# An antibody Fv against a Shewanella algae RelE/ParE family toxin

The surface covered by this antibody Fv was a largely helical face of a type II toxin-antitoxin system RelE/ParE family toxin from Shewanella algae, where exposed hydrophobic side chains lay among charged, mostly acidic ones. All structures were generated by a model and all effects on binding were estimated from them, so nothing here was measured.

Target sequence, possibly one domain of the protein: MNMNYSVVWEDDGVSDRLQHIEHLFENAGEAVAVKANNKVSSATDLLSASPYMGVGWSGKGRRLNIPALKISLFYSVDDEMKEVRISRMLHNSIRL

Starting Fv: VH: EVQLQESGPSLVKPSQTLSLTCSVTGDSITRNYWNWIRKFPGNKLEYMGYISLSGRTSYNPSLESRISITRDTSKNQYYLQLNSVTTEDTATYFCARLNFDAYFDYWGQGTTLTVSS VL: QAVVTQESALTTSPGETVTLTCRSSTGAFTDGYIANWVQEKPDHLFTGLIGGTTRRMPGVPARFSGSLIGDKAALTITGAQTEDEAIYFCALLRISSVVFGGGTKLTVL

Modelled complex:
């Protein structure tokens, strides 16, 4: 039986991720955008298996860095529902 | 909950322009990818194209000379125009949302459009 | 350019495991393309099943799973049920392009 947590993207996180794809498509081309999106999926696969692998961030929130993309996922863990909830995906230079 | 609803005429004459509207509630069309897909008699499904969250369009190359997808963000609607239709364009037309994880997660009910004289 | 090929029809029985396949003429699934699986039931009822090749859409029964088998995308139904009788479409996706297969009519007898 798979003990992995479900990954749930909140609306702002969905918007962040899609804007990242659009930006890369417009400025670097489809192949780059696809590869970057696959790296995000790989990172969330790791979170599904290891929800606490990110570092603590502001209160109960957590942050997982994706160094190759210079992007961080901001998320929380709901152990009761077995969910990892992605609230934001932001470039590392962007604060809150 | 996200809902998509197609609207437009059910009958169009050959050589005219087919025009359809997709009305979206529960999400903003400035988020995700907004698609048009059609199903022909005989159960073949054809992808037509999308308009992205930023308004960028991408079309099926077989339709590129005839298709236009536009939007009105203030009405939260996006539109399909297909020029110079023939009876081969008779189909049920669907709008659908595609998210980043490649789910076509929300579909309209479809609207059947017949091209006939 | 790519042609996506699916079995035209398959027959199974309740409780059996059945696998539907999806092949790209270009072999594109290893080159960043993603498979999407969609179910159509009577009266044009479309339901997304699988995205990202392996990711089950929330609310989709656990008996549905997506995978890669060699250079093909696969939809496996473990323990088929009579309500699974439907047409199943595979789509090959990249950001700028989406190509549907011809659909597989699954009969559950």
């Amino acid at each position: 039986m798979n003990m992995n947590y479900s990954v749930v993207w909140e609306d702002d996180g969905v918007s962040d991720r899609l804007q990242h794809i659009e930006h890369l498509f417009e400025n670097a081309g489809e192949a780059v955008a696809v590869k970057a999106n696959n790296k995000v999926s790989s990172a969330t696969d790791l979170l599904s298996a290891s929800p606490y692998m990110g570092v603590g961030w502001s209160g109960k929130g957590r942050r997982l860095n994706i160094p190759a993309l210079k992007i961080s996922l901001f998320y929380s863990v709901d152990d009761e529902m077995k969910e990892v909830r992605i609230s934001r995906m932001l470039h590392n230079s962007i604060r809150l | 909950e996200v809902q998509l609803q197609e609207s437009g005429p059910s009958l169009v004459k050959p050589s005219q322009t087919l025009s359809l509207t997709c009305s979206v509630t529960g999400d903003s069309i400035t988020r995700n990818y907004w698609n048009w897909i059609r199903k022909f008699p005989g159960n073949k499904l054809e992808y037509m194209g999308y308009i992205s969250l930023s308004g960028r369009t991408s079309y099926n190359p077989s339709l590129e000379s005839r298709i236009s997808i536009t939007r009105d963000t203030s009405k939260n609607q996006y539109y399909l125009q297909l020029n110079s239709v023939t009876t081969e364009d008779t189909a049920t037309y669907f709008c659908a949302r595609l998210n980043f994880d490649a789910y076509f997660d929300y579909w309209g009910q479809g609207t059947t459009l017949t091209v006939s004289s | 350019q790519a042609v996506v090929t699916q079995e035209s029809a398959l027959t199974t029985s309740p409780g059996e495991t059945v696998t539907l396949t999806c092949r790209s003429s270009t072999g594109a699934f290893t080159d960043g393309y993603i498979a999407n699986w969609v179910q159509e039931k009577p009266d044009h009822l479309f339901t997304g099943l699988i995205g990202g090749t392996t990711r089950r859409m929330p609310g989709v029964p656990a008996r549905f799973s997506g995978s890669l088998i060699g250079d093909k995308a696969a939809l496996t139904i473990t323990g088929a049920q009579t309500e699974d009788e439907a047409i199943y479409f595979c789509a090959l996706l990249r950001i700028s392009s989406v190509v549907f297969g011809g659909g597989t009519k699954l009969t559950v007898l």

Numbering runs sequentially along each chain. Binder residues carry VH or VL, and residues with no chain label belong to the target.

In the starting model, VH Phe100 lay against Trp9, Val14, Arg17 and Leu18, while CDR-H2 gathered around Glu22 and CDR-L3 around Phe25 and Glu30. Further salt bridges ran to Asp11, Arg17 and Asp45. Each variant was compared with its parent, the best design up to that point.

## 1. VL R94N

The VL R94N replacement in CDR-L3 was predicted to be neutral, and the parent was kept. VL Arg94 had rested against Glu30 and formed a salt bridge with it, whereas the shorter, uncharged asparagine only grazed Glu30 and Val34. The backbone hydrogen bond from VL Ile95 to Glu30 also disappeared. The salt bridge therefore seemed dispensable, perhaps because an exposed ion pair gains little over contact with water.

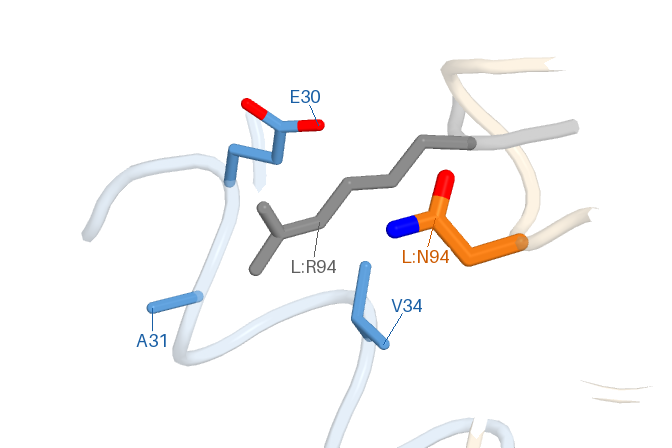
VL R94N near Glu30, Ala31 and Val34, with the old side chain in gray, the new one in orange and target residues in blue. Throughout, dashed lines are the polar contacts of just the one model drawn; a bond that most other predictions lack is treated as absent in the text.

## 2. VH F100K and VL R55K

With VH F100K and VL R55K together, predicted binding was weaker, and neither was adopted. VH Phe100 in CDR-H3 had contacted Trp9, Val14, Arg17 and Leu18 and made a backbone hydrogen bond to Asn37. VL Arg55 in CDR-L2 had paired with Asp45. The variant could not be placed reliably on the target. A lysine in a hydrophobic patch beside Arg17 was the likelier problem, although the two replacements were not separated.

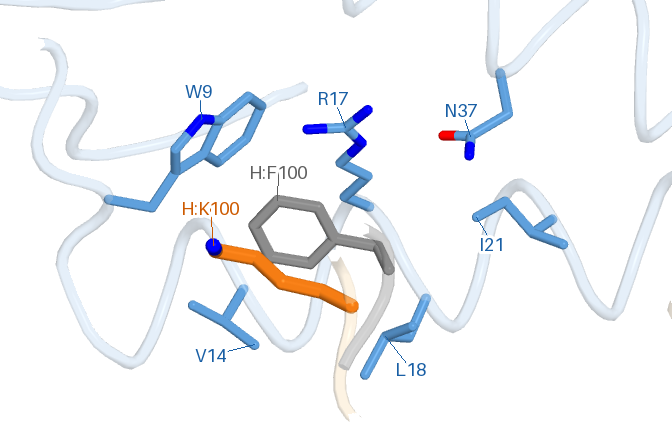
VH F100K with Trp9, Val14, Arg17, Leu18, Ile21 and Asn37.

## 3. VL G32L

VL G32L in CDR-L1 was expected to help, and this variant became the parent. The glycine had made only glancing contact with Val34 and Asn38, while the leucine reached Glu30 and lay against it. Adding a nonpolar side chain where there had been none plausibly buried more of this helix. The gain came even though VH Asp101 lost its salt bridge to Arg17, VL Arg55 lost its bridge to Asp45, and VL Ile95 left Ala33.

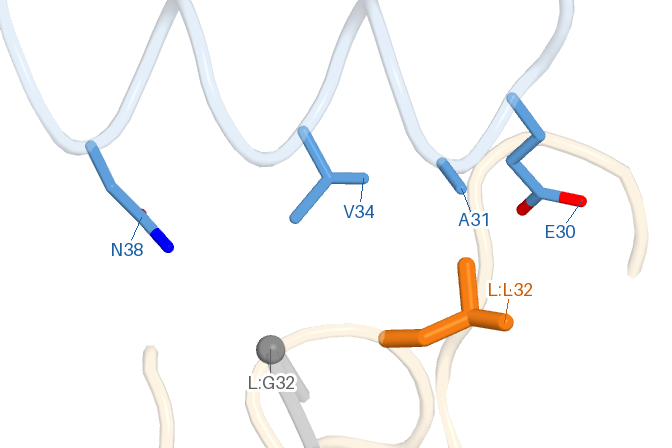
VL G32L with Glu30, Ala31, Val34 and Asn38.

## 4. VL D31G

After VL D31G, at the neighbouring CDR-L1 position, the modelled interface deteriorated sharply, so the aspartate stayed. Both aspartate and glycine merely brushed Val34 and Asn38. Elsewhere, VL Leu32 gained contact with Ala31 and VH Arg31 lost contact with Val14. These small changes did not explain so large an effect. One possibility was that glycine, with its greater backbone freedom, loosened the loop.

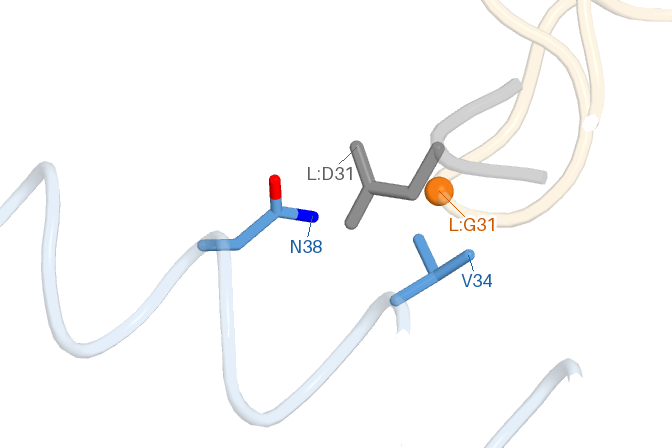
VL D31G with Val34 and Asn38.

## 5. VH R31E

The charge reversal VH R31E in CDR-H1 was predicted to be strongly deleterious and was discarded. The arginine had lain along Asp11, Val14 and Ser15, forming a salt bridge with Asp11. With glutamate, the model found no dependable binding arrangement. An acid facing Asp11 would turn attraction into repulsion, a likely reason for the result.

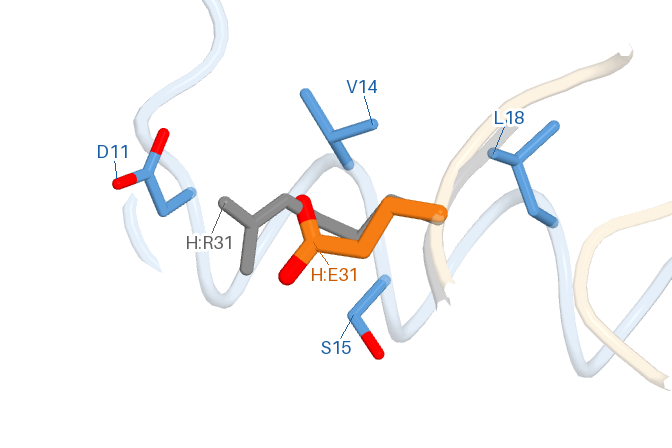
VH R31E with Asp11, Val14, Ser15 and Leu18.

## 6. VH Y103E

VH Y103E in CDR-H3 made the modelled interaction stronger, and it joined VL G32L in the parent. Neither tyrosine nor glutamate touched the target consistently, so the effect was presumably indirect, perhaps through the shape of the loop. VH Asp101 regained its salt bridge to Arg17, and VH Ser54 added contact with Glu22 and a hydrogen bond to Glu26. Meanwhile, close packing was lost between VH Arg31 and Asp11, VH Tyr33 and Glu22, and VL Leu32 and Glu30.

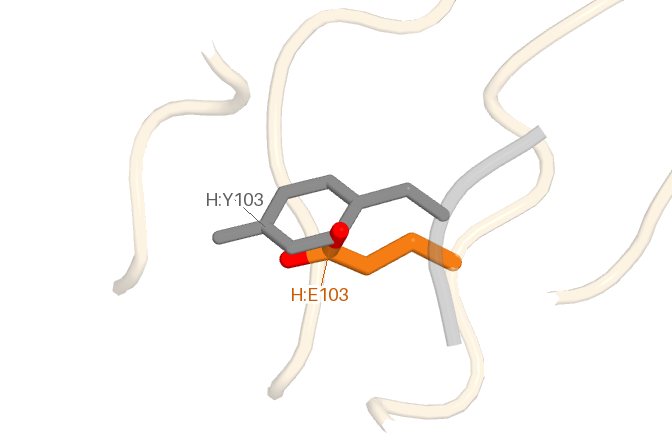
VH Y103E, with no target residue close enough to be drawn.

## 7. VH Y33T

Predicted binding was much weaker with VH Y33T in CDR-H1, and the parent was unchanged. The tyrosine had hydrogen-bonded to Glu22, whereas the threonine variant had no well-defined position on the target. Threonine also carries a hydroxyl, but close to the backbone. It probably could neither reach the carboxylate nor fill the space left by the ring.

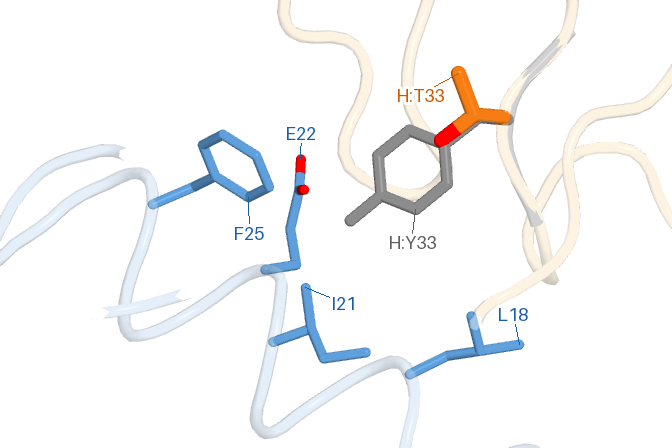
VH Y33T laid onto the parent's pose, with Leu18, Ile21, Glu22 and Phe25.

## 8. VH L53A and VL S96K

The pairing of VH L53A with VL S96K was expected to hurt considerably and was set aside. VH Leu53 in CDR-H2 had covered Leu18, Gln19 and Glu22. VL Ser96 in CDR-L3 had hydrogen-bonded to Glu30 through both backbone and side chain. The variant's placement was too uncertain to assign new contacts. Alanine would remove hydrophobic cover, and lysine might be too long for the serine's site despite its complementary charge, but the damage could not be apportioned.

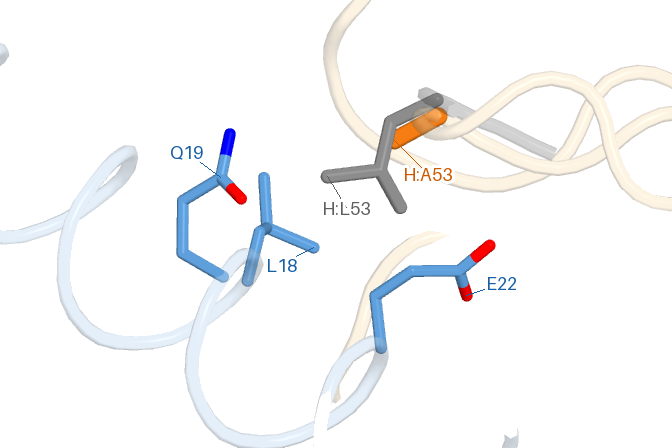
VH L53A laid onto the parent's pose, with Leu18, Gln19 and Glu22.

## 9. VH F100V

With VH F100V, the modelled interaction became weaker, so phenylalanine was retained. Valine kept the contacts with Arg17 and Leu18 and the backbone hydrogen bond to Asn37, and added a backbone bond to Arg17, but it no longer reached Trp9 or Val14. CDR-H2 also lost contacts with Gln19 and Glu22. New contacts from VH Asp101 to Ser41, VL Asp31 to Lys35 and VL Leu32 to Ala31 did not compensate. Together with the earlier lysine variant, this suggested that the patch needed a side chain both large and hydrophobic.

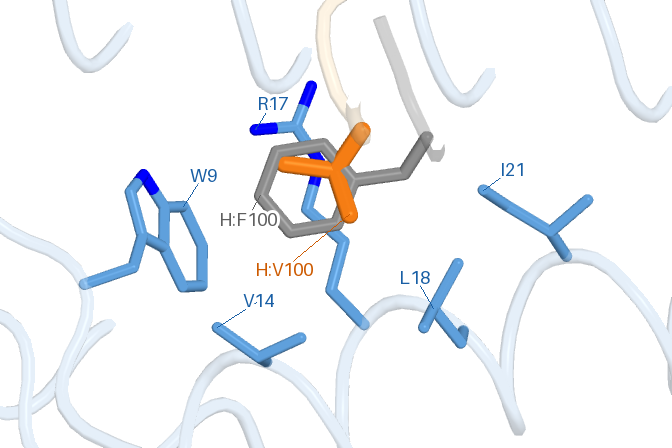
VH F100V with Trp9, Val14, Arg17, Leu18 and Ile21.

## 10. VL D31G

VL D31G, now in a parent that included VH Y103E, was predicted to be highly deleterious and was not kept. In this parent, VL Asp31 made a backbone hydrogen bond to Asn38, and the glycine variant gave no trustworthy complex. Glycine can in principle make the same backbone bond, so the two results at this position pointed to a role for aspartate in holding the loop's shape.

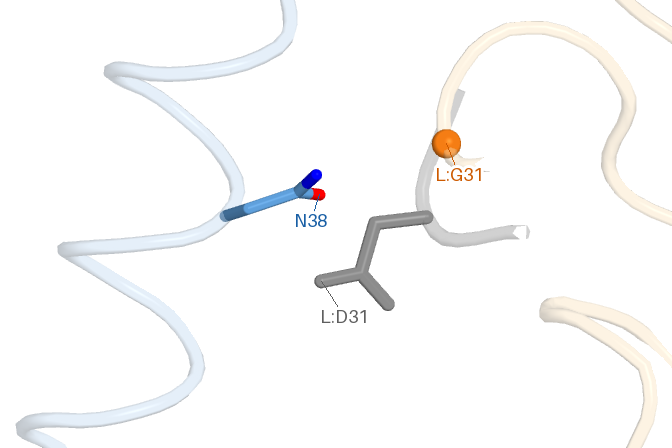
VL D31G laid onto the parent's pose, with Asn38.

## 11. VH D101A

VH D101A in CDR-H3 left predicted binding far weaker, and the parent stood. The aspartate had formed a salt bridge with Arg17, which alanine cannot do, and the model no longer settled on a binding mode. Yet variant 3 had improved while losing that same bridge. The aspartate may therefore also have supported the loop that presented VH Phe100.

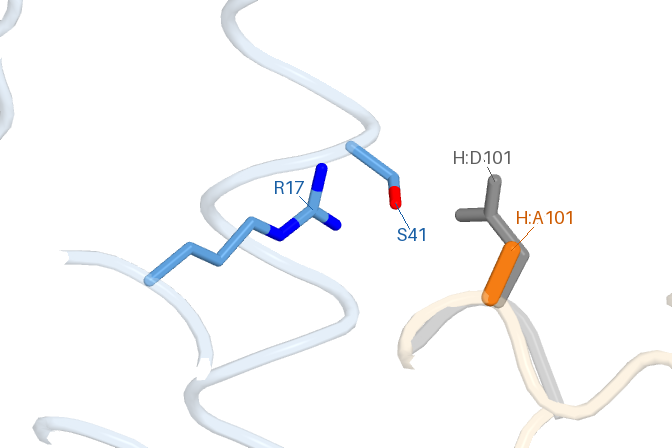
VH D101A laid onto the parent's pose, with Arg17 and Ser41.

## 12. VL I95R

The modelled interface deteriorated with VL I95R in CDR-L3, and isoleucine was kept. Arginine preserved the backbone hydrogen bond to Glu30 but lost the isoleucine's packing there and formed no salt bridge in return. The Fv shifted on the target, bringing VH Leu98 onto Phe25, VH Phe100 onto Ile21 and VL Asp31 into a salt bridge with Lys35. It gave up the VH Arg31 bridge to Asp11, the VH Tyr33 bond to Glu22 and the VH Leu53 contact with Gln19. A compact nonpolar side chain apparently seated this loop better than a long cation.

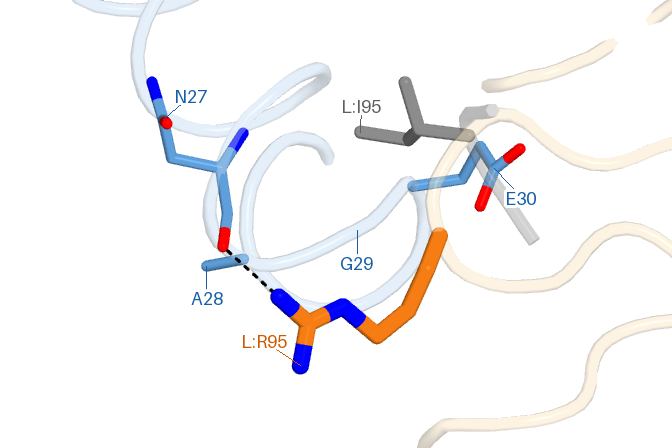
VL I95R, with the parent laid onto the new pose, near Asn27, Ala28, Gly29 and Glu30.

## 13. VH Y33K and VH R56I

Combining VH Y33K with VH R56I was expected to hurt severely, and both were dropped. VH Tyr33 had hydrogen-bonded to Glu22, while VH Arg56 in CDR-H2 had formed a salt bridge with the same glutamate and leaned on Phe25. No reliable arrangement emerged for the variant. Isoleucine cannot pair with a carboxylate, and a flexible lysine may have been a poor substitute for the tyrosine ring, but either replacement could have been responsible.

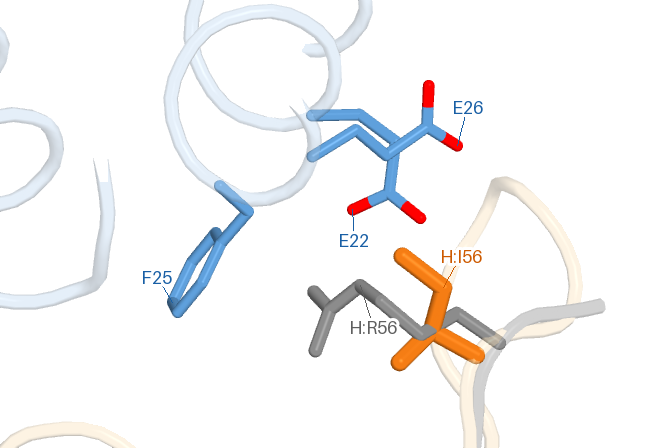
VH R56I laid onto the parent's pose, with Glu22, Phe25 and Glu26.

## 14. VL S96W

VL S96W made the modelled interaction much weaker and was not carried forward. The serine had held Glu30 through backbone and side-chain hydrogen bonds, while the tryptophan variant could not be positioned with any certainty. Although Ile21 and Phe25 offered hydrophobic surface nearby, the indole was probably too bulky to let the loop approach Glu30.

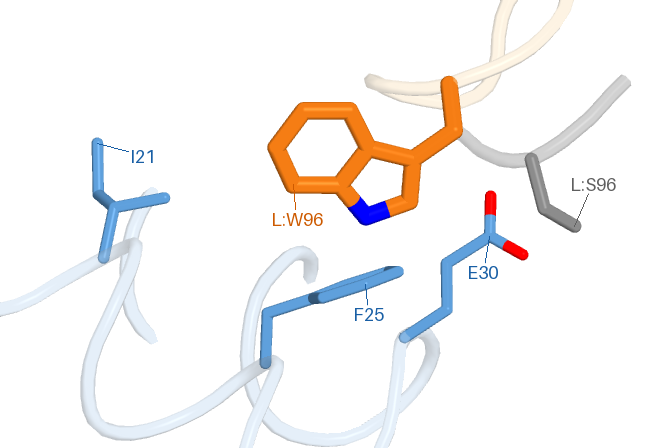
VL S96W with Ile21, Phe25 and Glu30.

## 15. VL S96H

For VL S96H, predicted binding was far weaker, and serine remained. Histidine lay against Phe25 but made neither the backbone nor the side-chain bond to Glu30. VL Arg94 gained a salt bridge to Glu30, while VH Ser52 and VH Ser54 lost their hydrogen bonds to Glu22 and VH Leu53 left Gln19. Lysine, tryptophan and histidine were all larger than serine, consistent with a tight site suited to a small hydrogen-bond donor.

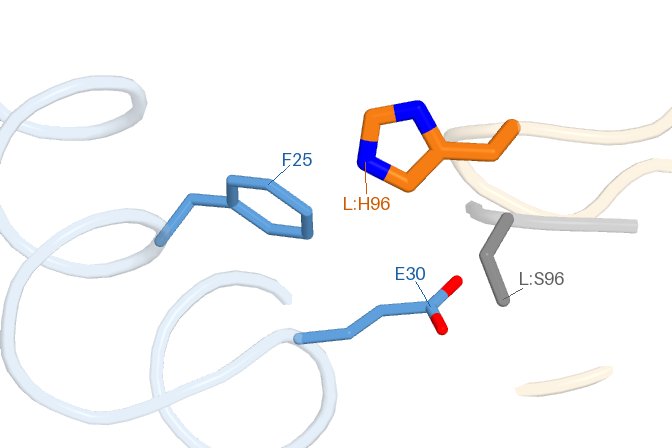
VL S96H with Phe25 and Glu30.

## 16. VH A102P and VL R55K

VH A102P and VL R55K together were predicted to be beneficial, and both were adopted. Neither alanine nor proline at this CDR-H3 position contacted the target steadily. VL Arg55 had no stable contact in the parent, and the lysine only skimmed Asp45. VL Arg94 gained packing against Glu30 and VL Ser96 against Phe25, while VL Ile95 lost its packing against Glu30 and VH Asp101 its bridge to Arg17. Proline may have stiffened CDR-H3, but the contacts offered no clear explanation and neither replacement was tested alone.

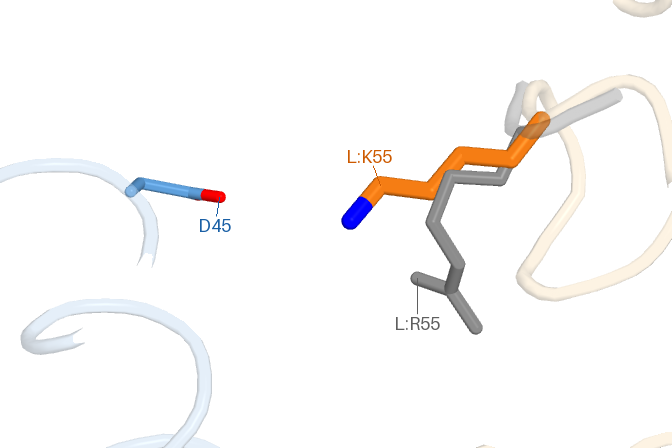
VL R55K with Asp45.

## The resulting design

Variant 16 was the best overall, carrying VH A102P, VH Y103E, VL G32L and VL R55K. Its predicted binding was far stronger than that of the starting Fv, and its interface was modelled with confidence.

Final Fv: VH: EVQLQESGPSLVKPSQTLSLTCSVTGDSITRNYWNWIRKFPGNKLEYMGYISLSGRTSYNPSLESRISITRDTSKNQYYLQLNSVTTEDTATYFCARLNFDPEFDYWGQGTTLTVSS VL: QAVVTQESALTTSPGETVTLTCRSSTGAFTDLYIANWVQEKPDHLFTGLIGGTTKRMPGVPARFSGSLIGDKAALTITGAQTEDEAIYFCALLRISSVVFGGGTKLTVL

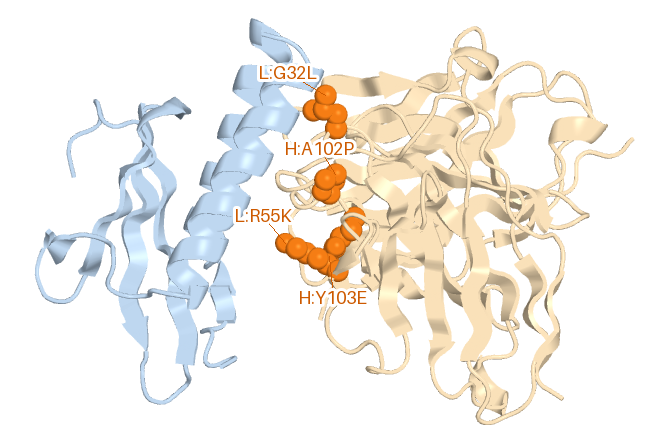
The whole final complex, with the target in pale blue, the binder in pale orange and side chains that differ from the start as orange spheres.

## What the predictions favored on this target

The predictions favored a large aromatic residue at VH 100 to span Trp9, Val14, Arg17 and Leu18, with VH Leu53 covering Leu18 and Gln19. Glu22 was best served by long-reaching partners, VH Tyr33 and VH Arg56, while VH Ser54 bonded to Glu26. The evidence for VH Leu53 and VH Arg56 came only from their contacts and from paired replacements.

On the VL side, the models preferred a small hydroxyl side chain at VL 96 for Glu30, an aliphatic one at VL 95 against Phe25 and Val34, and leucine over glycine at VL 32, where it ended against Val34 and Lys35. The salt bridges from VL Arg94 and VL Arg55 appeared expendable. Aspartates at VL 31 and VH 101 mattered more than their contacts suggested, and gains also came from variants that altered CDR-H3 residues with no steady target contact.

The changes to avoid, by these predictions, were an acid at VH 31 facing Asp11, smaller side chains at VH 33, VH 100 or VH 101, glycine at VL 31, arginine at VL 95 and added bulk at VL 96.